The site on this DUF2147 domain-containing protein from Gammaproteobacteria poses a mixed chemical problem. Its strands carry greasy side chains beside polar and acidic loops, so a nanobody must cover the former while finding partners for any polar groups it buries. All structures and binding effects here are computed rather than measured, and may be mistaken.

Target: MRIIIVSTLLLSLTALAENSKDPSGLWNTFGNDGTLKSSVNVSVDNNQLFGIVNNLYNTTENNPVCLKCEGSLKGKPVLGMQVINGLRLKDDVWQKGTLLDPESGNTYKGKVWVDGDILYVRGYIGFVYQTQIWQRATTMP

Starting nanobody: QVQLQESGGGLVQPGGSLRLSCAASGTFFSRRVMGWYRQAPGKERELVASIFANDVTKYAESVEGRFTISRDNVKNTLYLQMNSLKPEDTAMYYCRDALTQSWGQGTQVTVSS

Predicted complex (target, then binder):
Amino acid sequence: MRIIIVSTLLLSLTALAENSKDPSGLWNTFGNDGTLKSSVNVSVDNNQLFGIVNNLYNTTENNPVCLKCEGSLKGKPVLGMQVINGLRLKDDVWQKGTLLDPESGNTYKGKVWVDGDILYVRGYIGFVYQTQIWQRATTMP
Amino acid sequence: QVQLQESGGGLVQPGGSLRLSCAASGTFFSRRVMGWYRQAPGKERELVASIFANDVTKYAESVEGRFTISRDNVKNTLYLQMNSLKPEDTAMYYCRDALTQSWGQGTQVTVSS
């Protein structure tokens, strides 16, 4: 009797491989202390990486707005705001674009890279940088 | 989905050590963002230590250098090693998965001479 364990194993390996290098999809974001902050829908279009705020968590405000943003973004809703702006892939790192932090209103030069279910999101201020760790959100448990 | 149970608290003298454990049950544990919190009488609950999906750790300033968060993905257990304990570390300690909105019963740590 032949067992079809191979087909089940192949499906599992295929799912892991699809997630390991692709930045596209829904990502959970966390505050510096590790608390769940938001989810961001990340997409690739014409070799550019974009990220749009999909949901906000642990907030008392009904419709948070970017009070500290500059220009046309000042006072705009954080939900639906573009926070990853046109990074281009070079040497396995998305770079040469910007990141927006709606809480501070600051725009940073950004680098982003994927490690399976982890997205590293690095923003630069002057001579220093900070790296956030985003966790891939599963679409279905 | 994930259920968490704290243990390992107790009474200890200043300068002593304790290791707290947080056992996870359910079908999903590895590479989750998790943390330890504490609440002293009359104070707000505060984050003490967190561990990110890539095992990067963060600590409150009051415990950095004395406390160590870690996890064992084989045993589905989160740990808090607490060294050089001080009376101000006296609190109820809780573990938490960052995605969970509820709190467990916690484990009491009491540091007194």

Numbering runs sequentially along each chain, not by an antibody scheme. Every replacement is in the nanobody, and each candidate is compared with the working design, the best so far. Initially that is the starting nanobody, which has no reliable pose on the target.

## Candidate 1

What does N54F do in CDR2?

Result: The predicted effect is negative. A small amide becomes a greasy ring, but neither version docks reliably, so contacts cannot explain the difference.

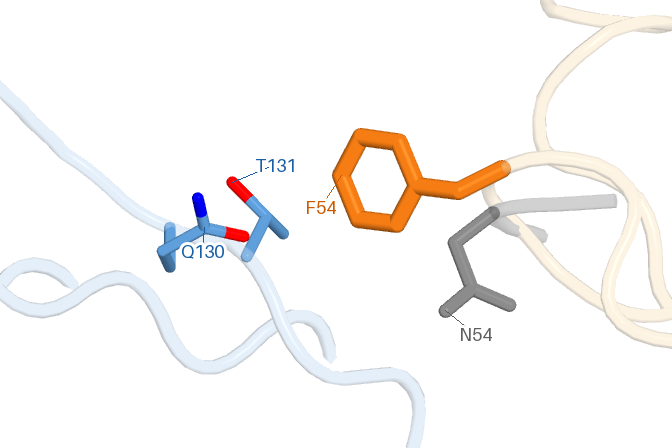
N54F near target Q130 and T131, with the old side chain gray, the new one orange and target residues blue. In every panel, a dashed line is a polar contact in that particular model; a bond that most other predictions lack is treated as absent in the text.

## Candidate 2

How does A98F fare in CDR3?

Result: Its predicted effect is also negative. The added bulk leaves the pose uncertain, and the starting nanobody stays.

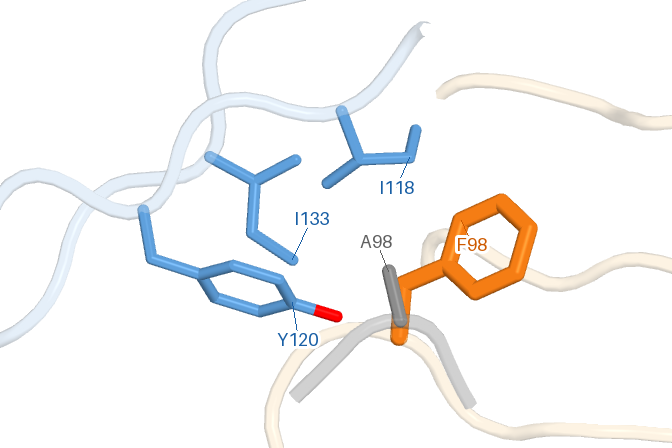
A98F near target I118, Y120 and I133.

## Candidate 3

What about L99P, next door?

Result: The predicted effect is positive. A credible pose emerges, with P99 against target F30. Proline may stiffen CDR3 while offering its ring to the aromatic side chain. This becomes the working design.

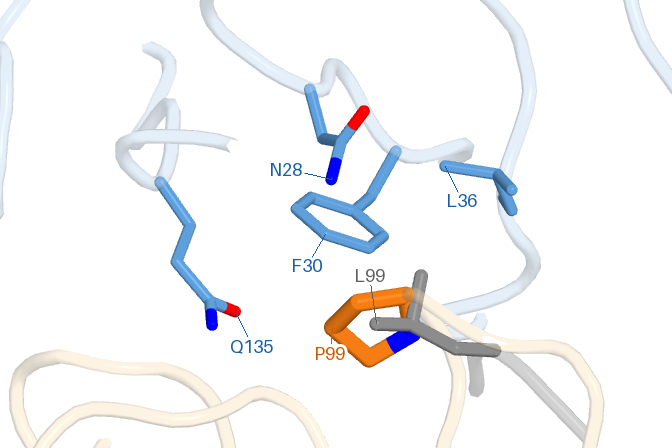
L99P near target F30 and L36.

## Candidate 4

What follows from F28R+F52L, in CDR1 and CDR2?

Result: A strongly negative effect is predicted. F28 has no stable target contact, whereas F52 rests against target G34. The pose becomes unreliable, and either replacement could be responsible.

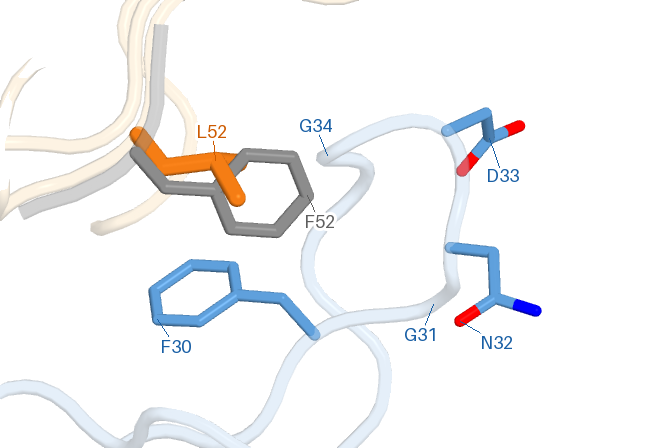
F52L near target F30 and G34.

## Candidate 5

How does F28D+P99L compare?

Result: The predicted effect is strongly negative. Restoring leucine removes the proline that meets target F30, and docking turns uncertain, as in the starting nanobody. The new charge at 28 cannot be judged separately.

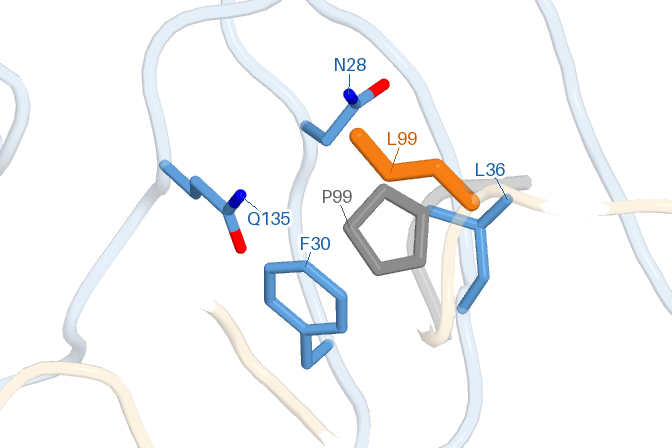
P99L near target F30 and L36.

## Candidate 6

What does F52Y do by itself?

Result: Here the predicted effect is sharply negative. Where F52 lies against target G34, tyrosine adds only a hydroxyl, yet no dependable pose remains. That group may lack room or a hydrogen-bond partner.

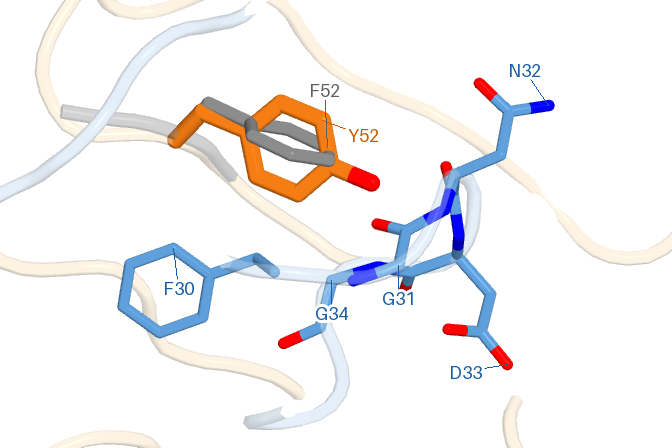
F52Y overlaid on the earlier pose, near target F30 and G34.

## Candidate 7

What about F28L in CDR1?

Result: The predicted effect is essentially neutral. Neither side chain touches the target consistently, suggesting that the ring is dispensable. The working design keeps F28.

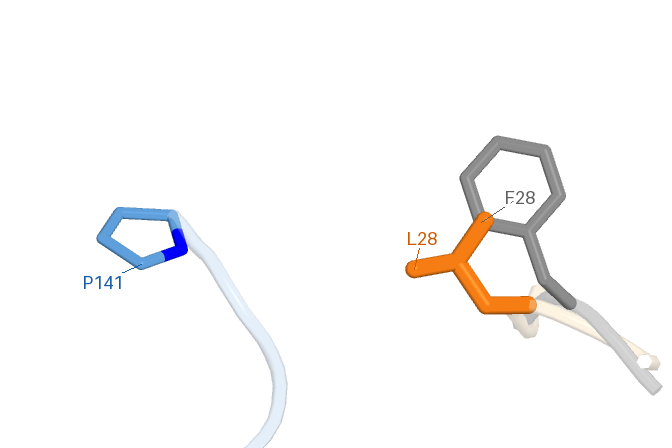
F28L near target P141.

## Candidate 8

How does A53P+P99N perform, in CDR2 and CDR3?

Result: Its predicted effect is strongly negative. A53 touches target I118 and P99 touches target F30, but the candidate has no trustworthy pose. Proline could distort CDR2, or asparagine could be too polar beside the ring.

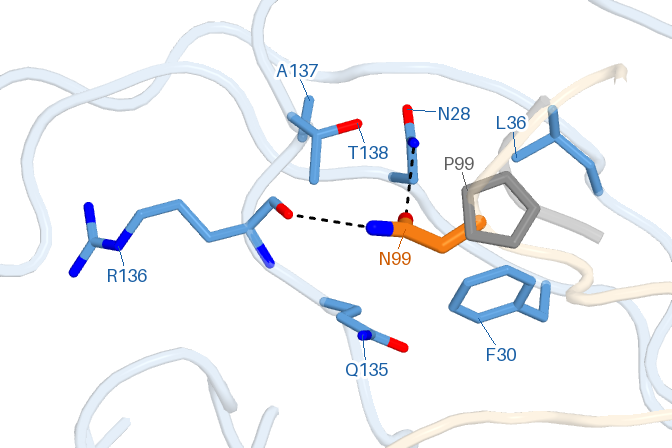
P99N near target F30, L36 and Q135.

## Candidate 9

What does R32N do in CDR1?

Result: The prediction is a large negative effect. R32 lies against target Q135, and docking becomes unreliable with asparagine. In this pose, arginine's reach may matter.

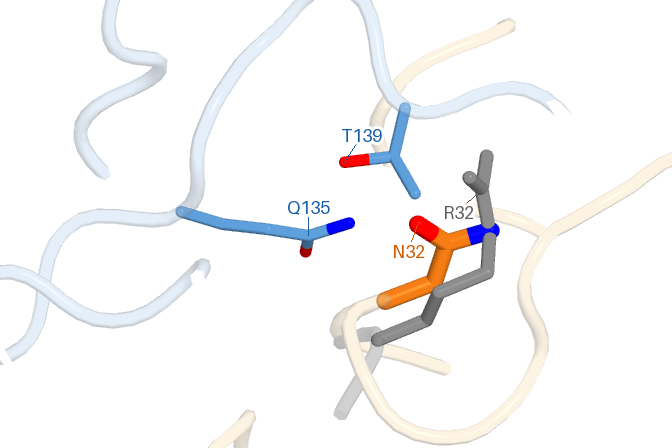
R32N overlaid on the earlier pose, near target Q135 and T139.

## Candidate 10

What comes of V33P+F52M, in CDR1 and CDR2?

Result: The predicted effect is strongly negative, and the pose is in doubt. V33 touches target F30 and G34 and hydrogen-bonds through its backbone to target Q135. Proline lacks a backbone NH and could break that bond, while methionine removes the ring beside target G34. The effects cannot be separated.

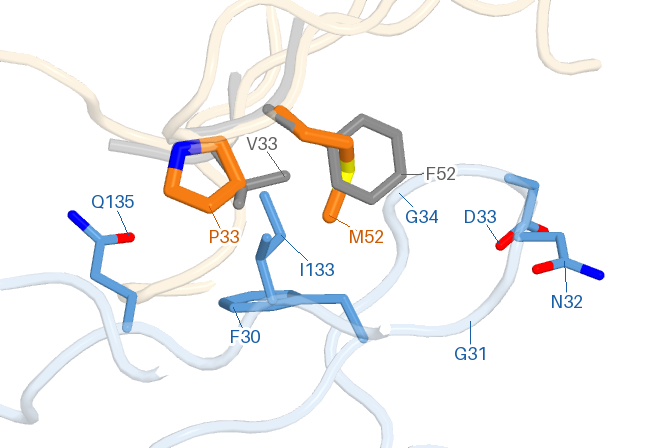
V33P+F52M near target F30, G34 and Q135.

## Candidate 11

How does R32N+P99Y fare?

Result: A strongly positive effect is predicted, and this becomes the working design. Y99 reaches target L36 as well as F30, while N32 gives up arginine's contact with target Q135.

The pose shifts. Nanobody R31 gains a salt bridge to target D117, framework Y37 hydrogen-bonds to the backbone of target D33, and F52 meets target F30. In exchange, V33 loses its contact with target G34 and its bond to Q135, and nanobody S50 loses its bond to the target D33 backbone.

Since R32N alone fares badly, tyrosine appears to make the difference, perhaps by covering more greasy surface. Whether it needs N32 is untested.

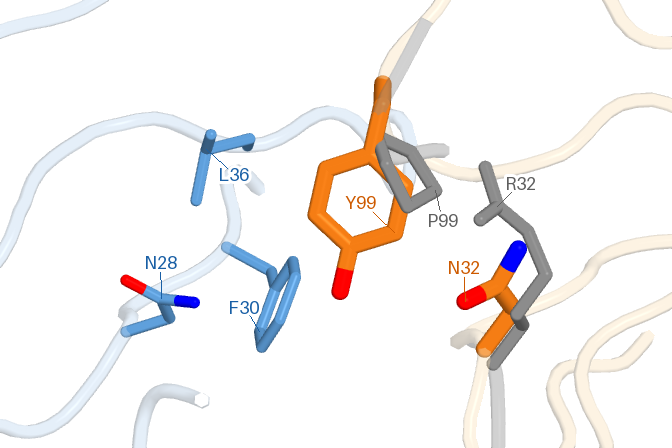
R32N+P99Y near target N28, F30 and L36, with the old nanobody overlaid on the new pose.

## Candidate 12

What does F52Y do in the shifted pose?

Result: The predicted effect is again strongly negative. F52 now sits against target F30 and I133, nonpolar neighbours that probably suit a hydroxyl poorly. With tyrosine, docking is uncertain.

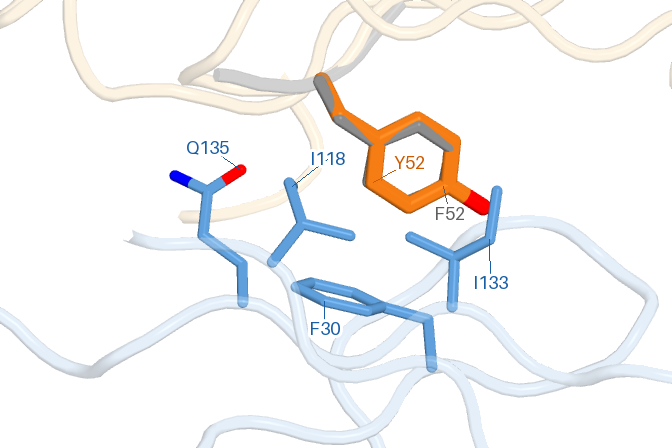
F52Y overlaid on the earlier pose, near target F30 and I133.

## Candidate 13

What about Y99L in CDR3?

Result: Its predicted effect is heavily negative. Tyrosine spans target F30 and L36, whereas leucine yields no convincing pose. Greasiness alone seems insufficient, and ring shape may count.

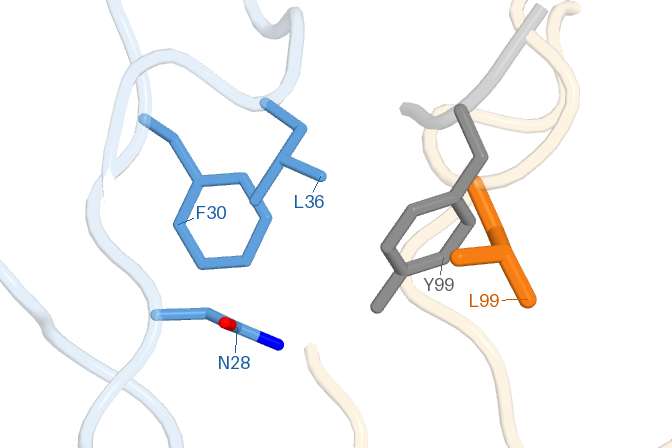
Y99L overlaid on the earlier pose, near target F30 and L36.

## Candidate 14

How does N54G perform in CDR2?

Result: The predicted effect is positive, and the replacement joins the working design. N54 only grazes target D115 and D117, and glycine makes no lasting contact. Nanobody L47 also loses touch with target D33, and Y99 with target F30. Contacts therefore do not explain the gain, though glycine may ease the loop's turn.

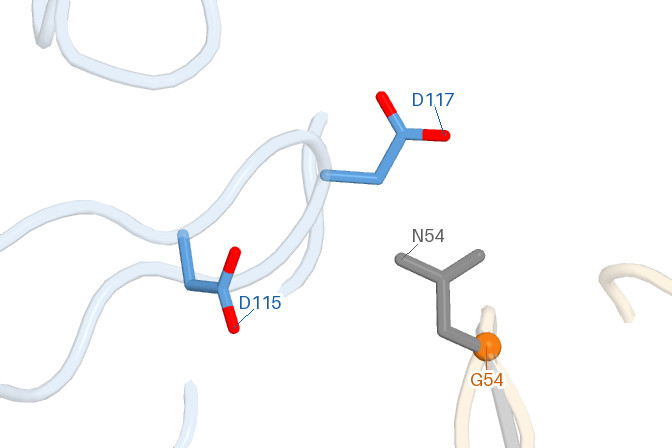
N54G near target D115 and D117.

## Candidate 15

What does F52W do?

Result: A large negative effect is predicted. Phenylalanine fits against target F30 and I133, while tryptophan leaves the pose unresolved. Its double ring may be too large.

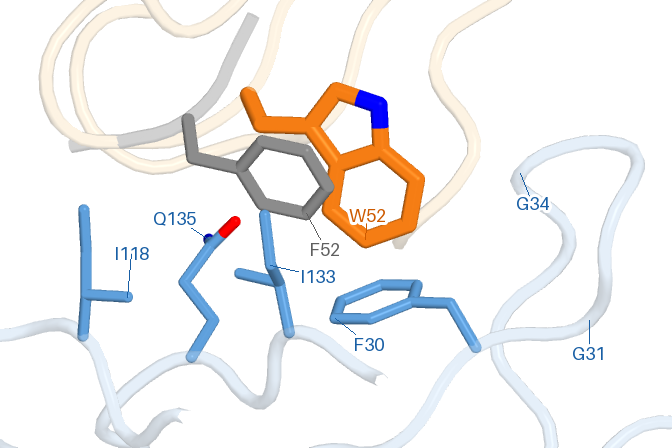
F52W near target F30, I118 and I133.

## Candidate 16

How does A98P fare in CDR3?

Result: The predicted effect is strongly negative, with no reliable docking. A98 touches target F30 and T35 and shares a backbone-to-backbone hydrogen bond with target L36. Proline's constrained backbone and missing NH probably disrupt this pairing.

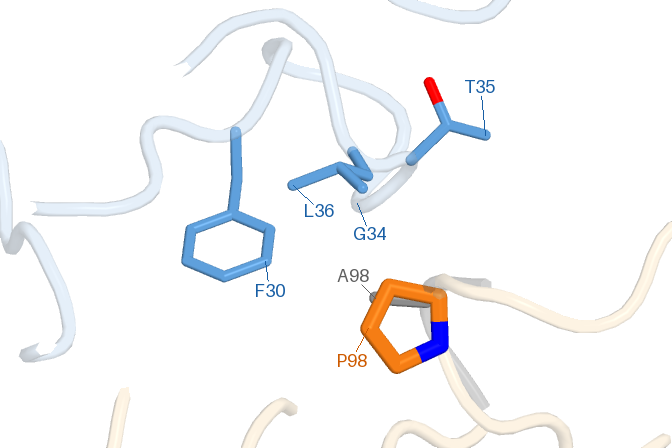
A98P near target F30, T35 and L36.

## Candidate 17

What follows from V56G+Y99I, in CDR2 and CDR3?

Result: The prediction is a strongly negative effect and an uncertain pose. V56 only brushes target I118, Y120 and I133, while Y99 rests on target L36. Losing the ring fits the Y99L outcome, but glycine could contribute too.

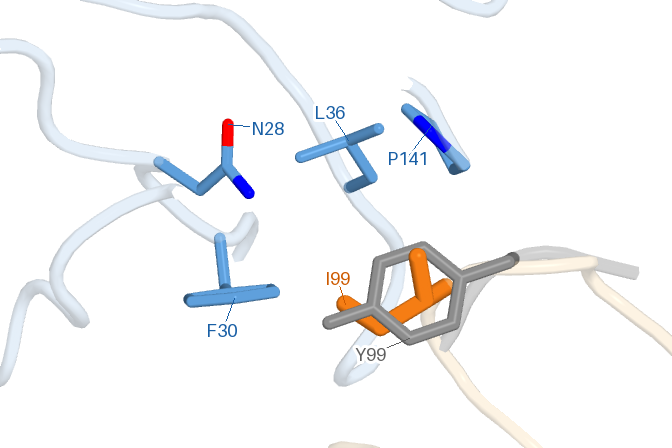
Y99I overlaid on the earlier pose, near target F30 and L36.

## Candidate 18

What about A98N?

Result: Its predicted effect is strongly negative. N98 touches target G34 and hydrogen-bonds to its backbone, replacing alanine's contacts with target F30, T35 and L36. Nanobody R96 gains a bond to target T35 and L47 regains target D33, but Y99 loses target L36. The new contacts apparently cannot repay the lost backbone pairing and nonpolar packing.

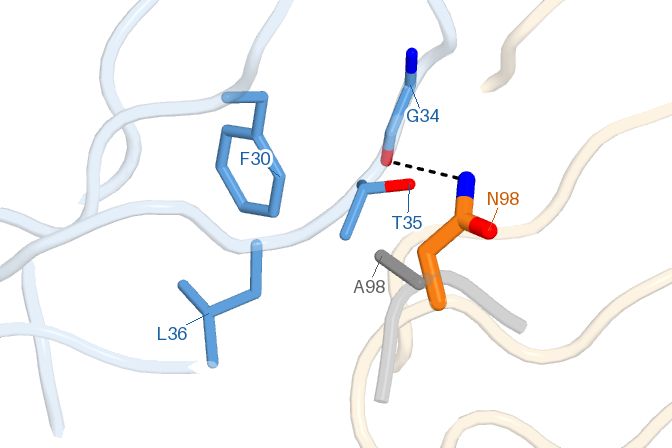
A98N near target F30, G34, T35 and L36.

## What the predictions favor

The best design is candidate 14, carrying R32N+N54G+L99Y. Its modelled interface is confident, and its predicted binding is far better than the starting nanobody's.

Final nanobody: QVQLQESGGGLVQPGGSLRLSCAASGTFFSRNVMGWYRQAPGKERELVASIFAGDVTKYAESVEGRFTISRDNVKNTLYLQMNSLKPEDTAMYYCRDAYTQSWGQGTQVTVSS

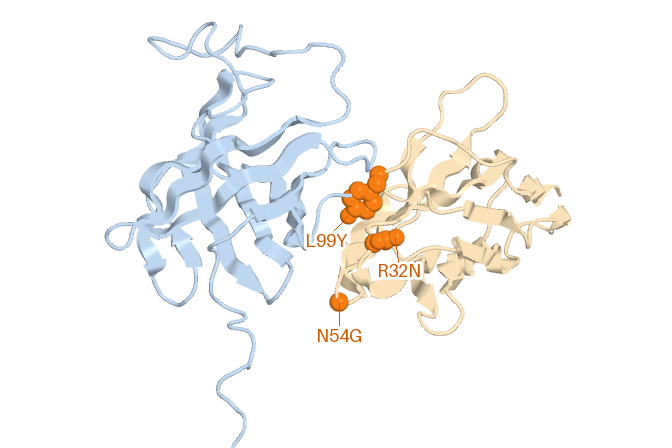
The final complex, with the target pale blue, the nanobody pale orange and the changed side chains as orange spheres.

The predictions favor a close nonpolar fit around target F30, supplied by nanobody V33, F52 and A98. Position 52, which also meets target I133, prefers phenylalanine. Position 98 suits a small residue whose backbone can pair with target L36, and position 99 favors tyrosine against that same leucine. Glycine is preferred at 54, while 28 accepts leucine.

Polar contacts surround this core, though their individual worth is untested in the final pose. Positively charged R31 pairs with target D117 and bonds to the target R136 backbone. The backbones of R31 and A53 bond to target Q135, Y37 to the target D33 backbone, and Q101 to target N58.

The predictions argue against a hydroxyl or larger ring at 52, proline or bulkier side chains at 98, leucine at 99, and R32N without the accompanying tyrosine at 99.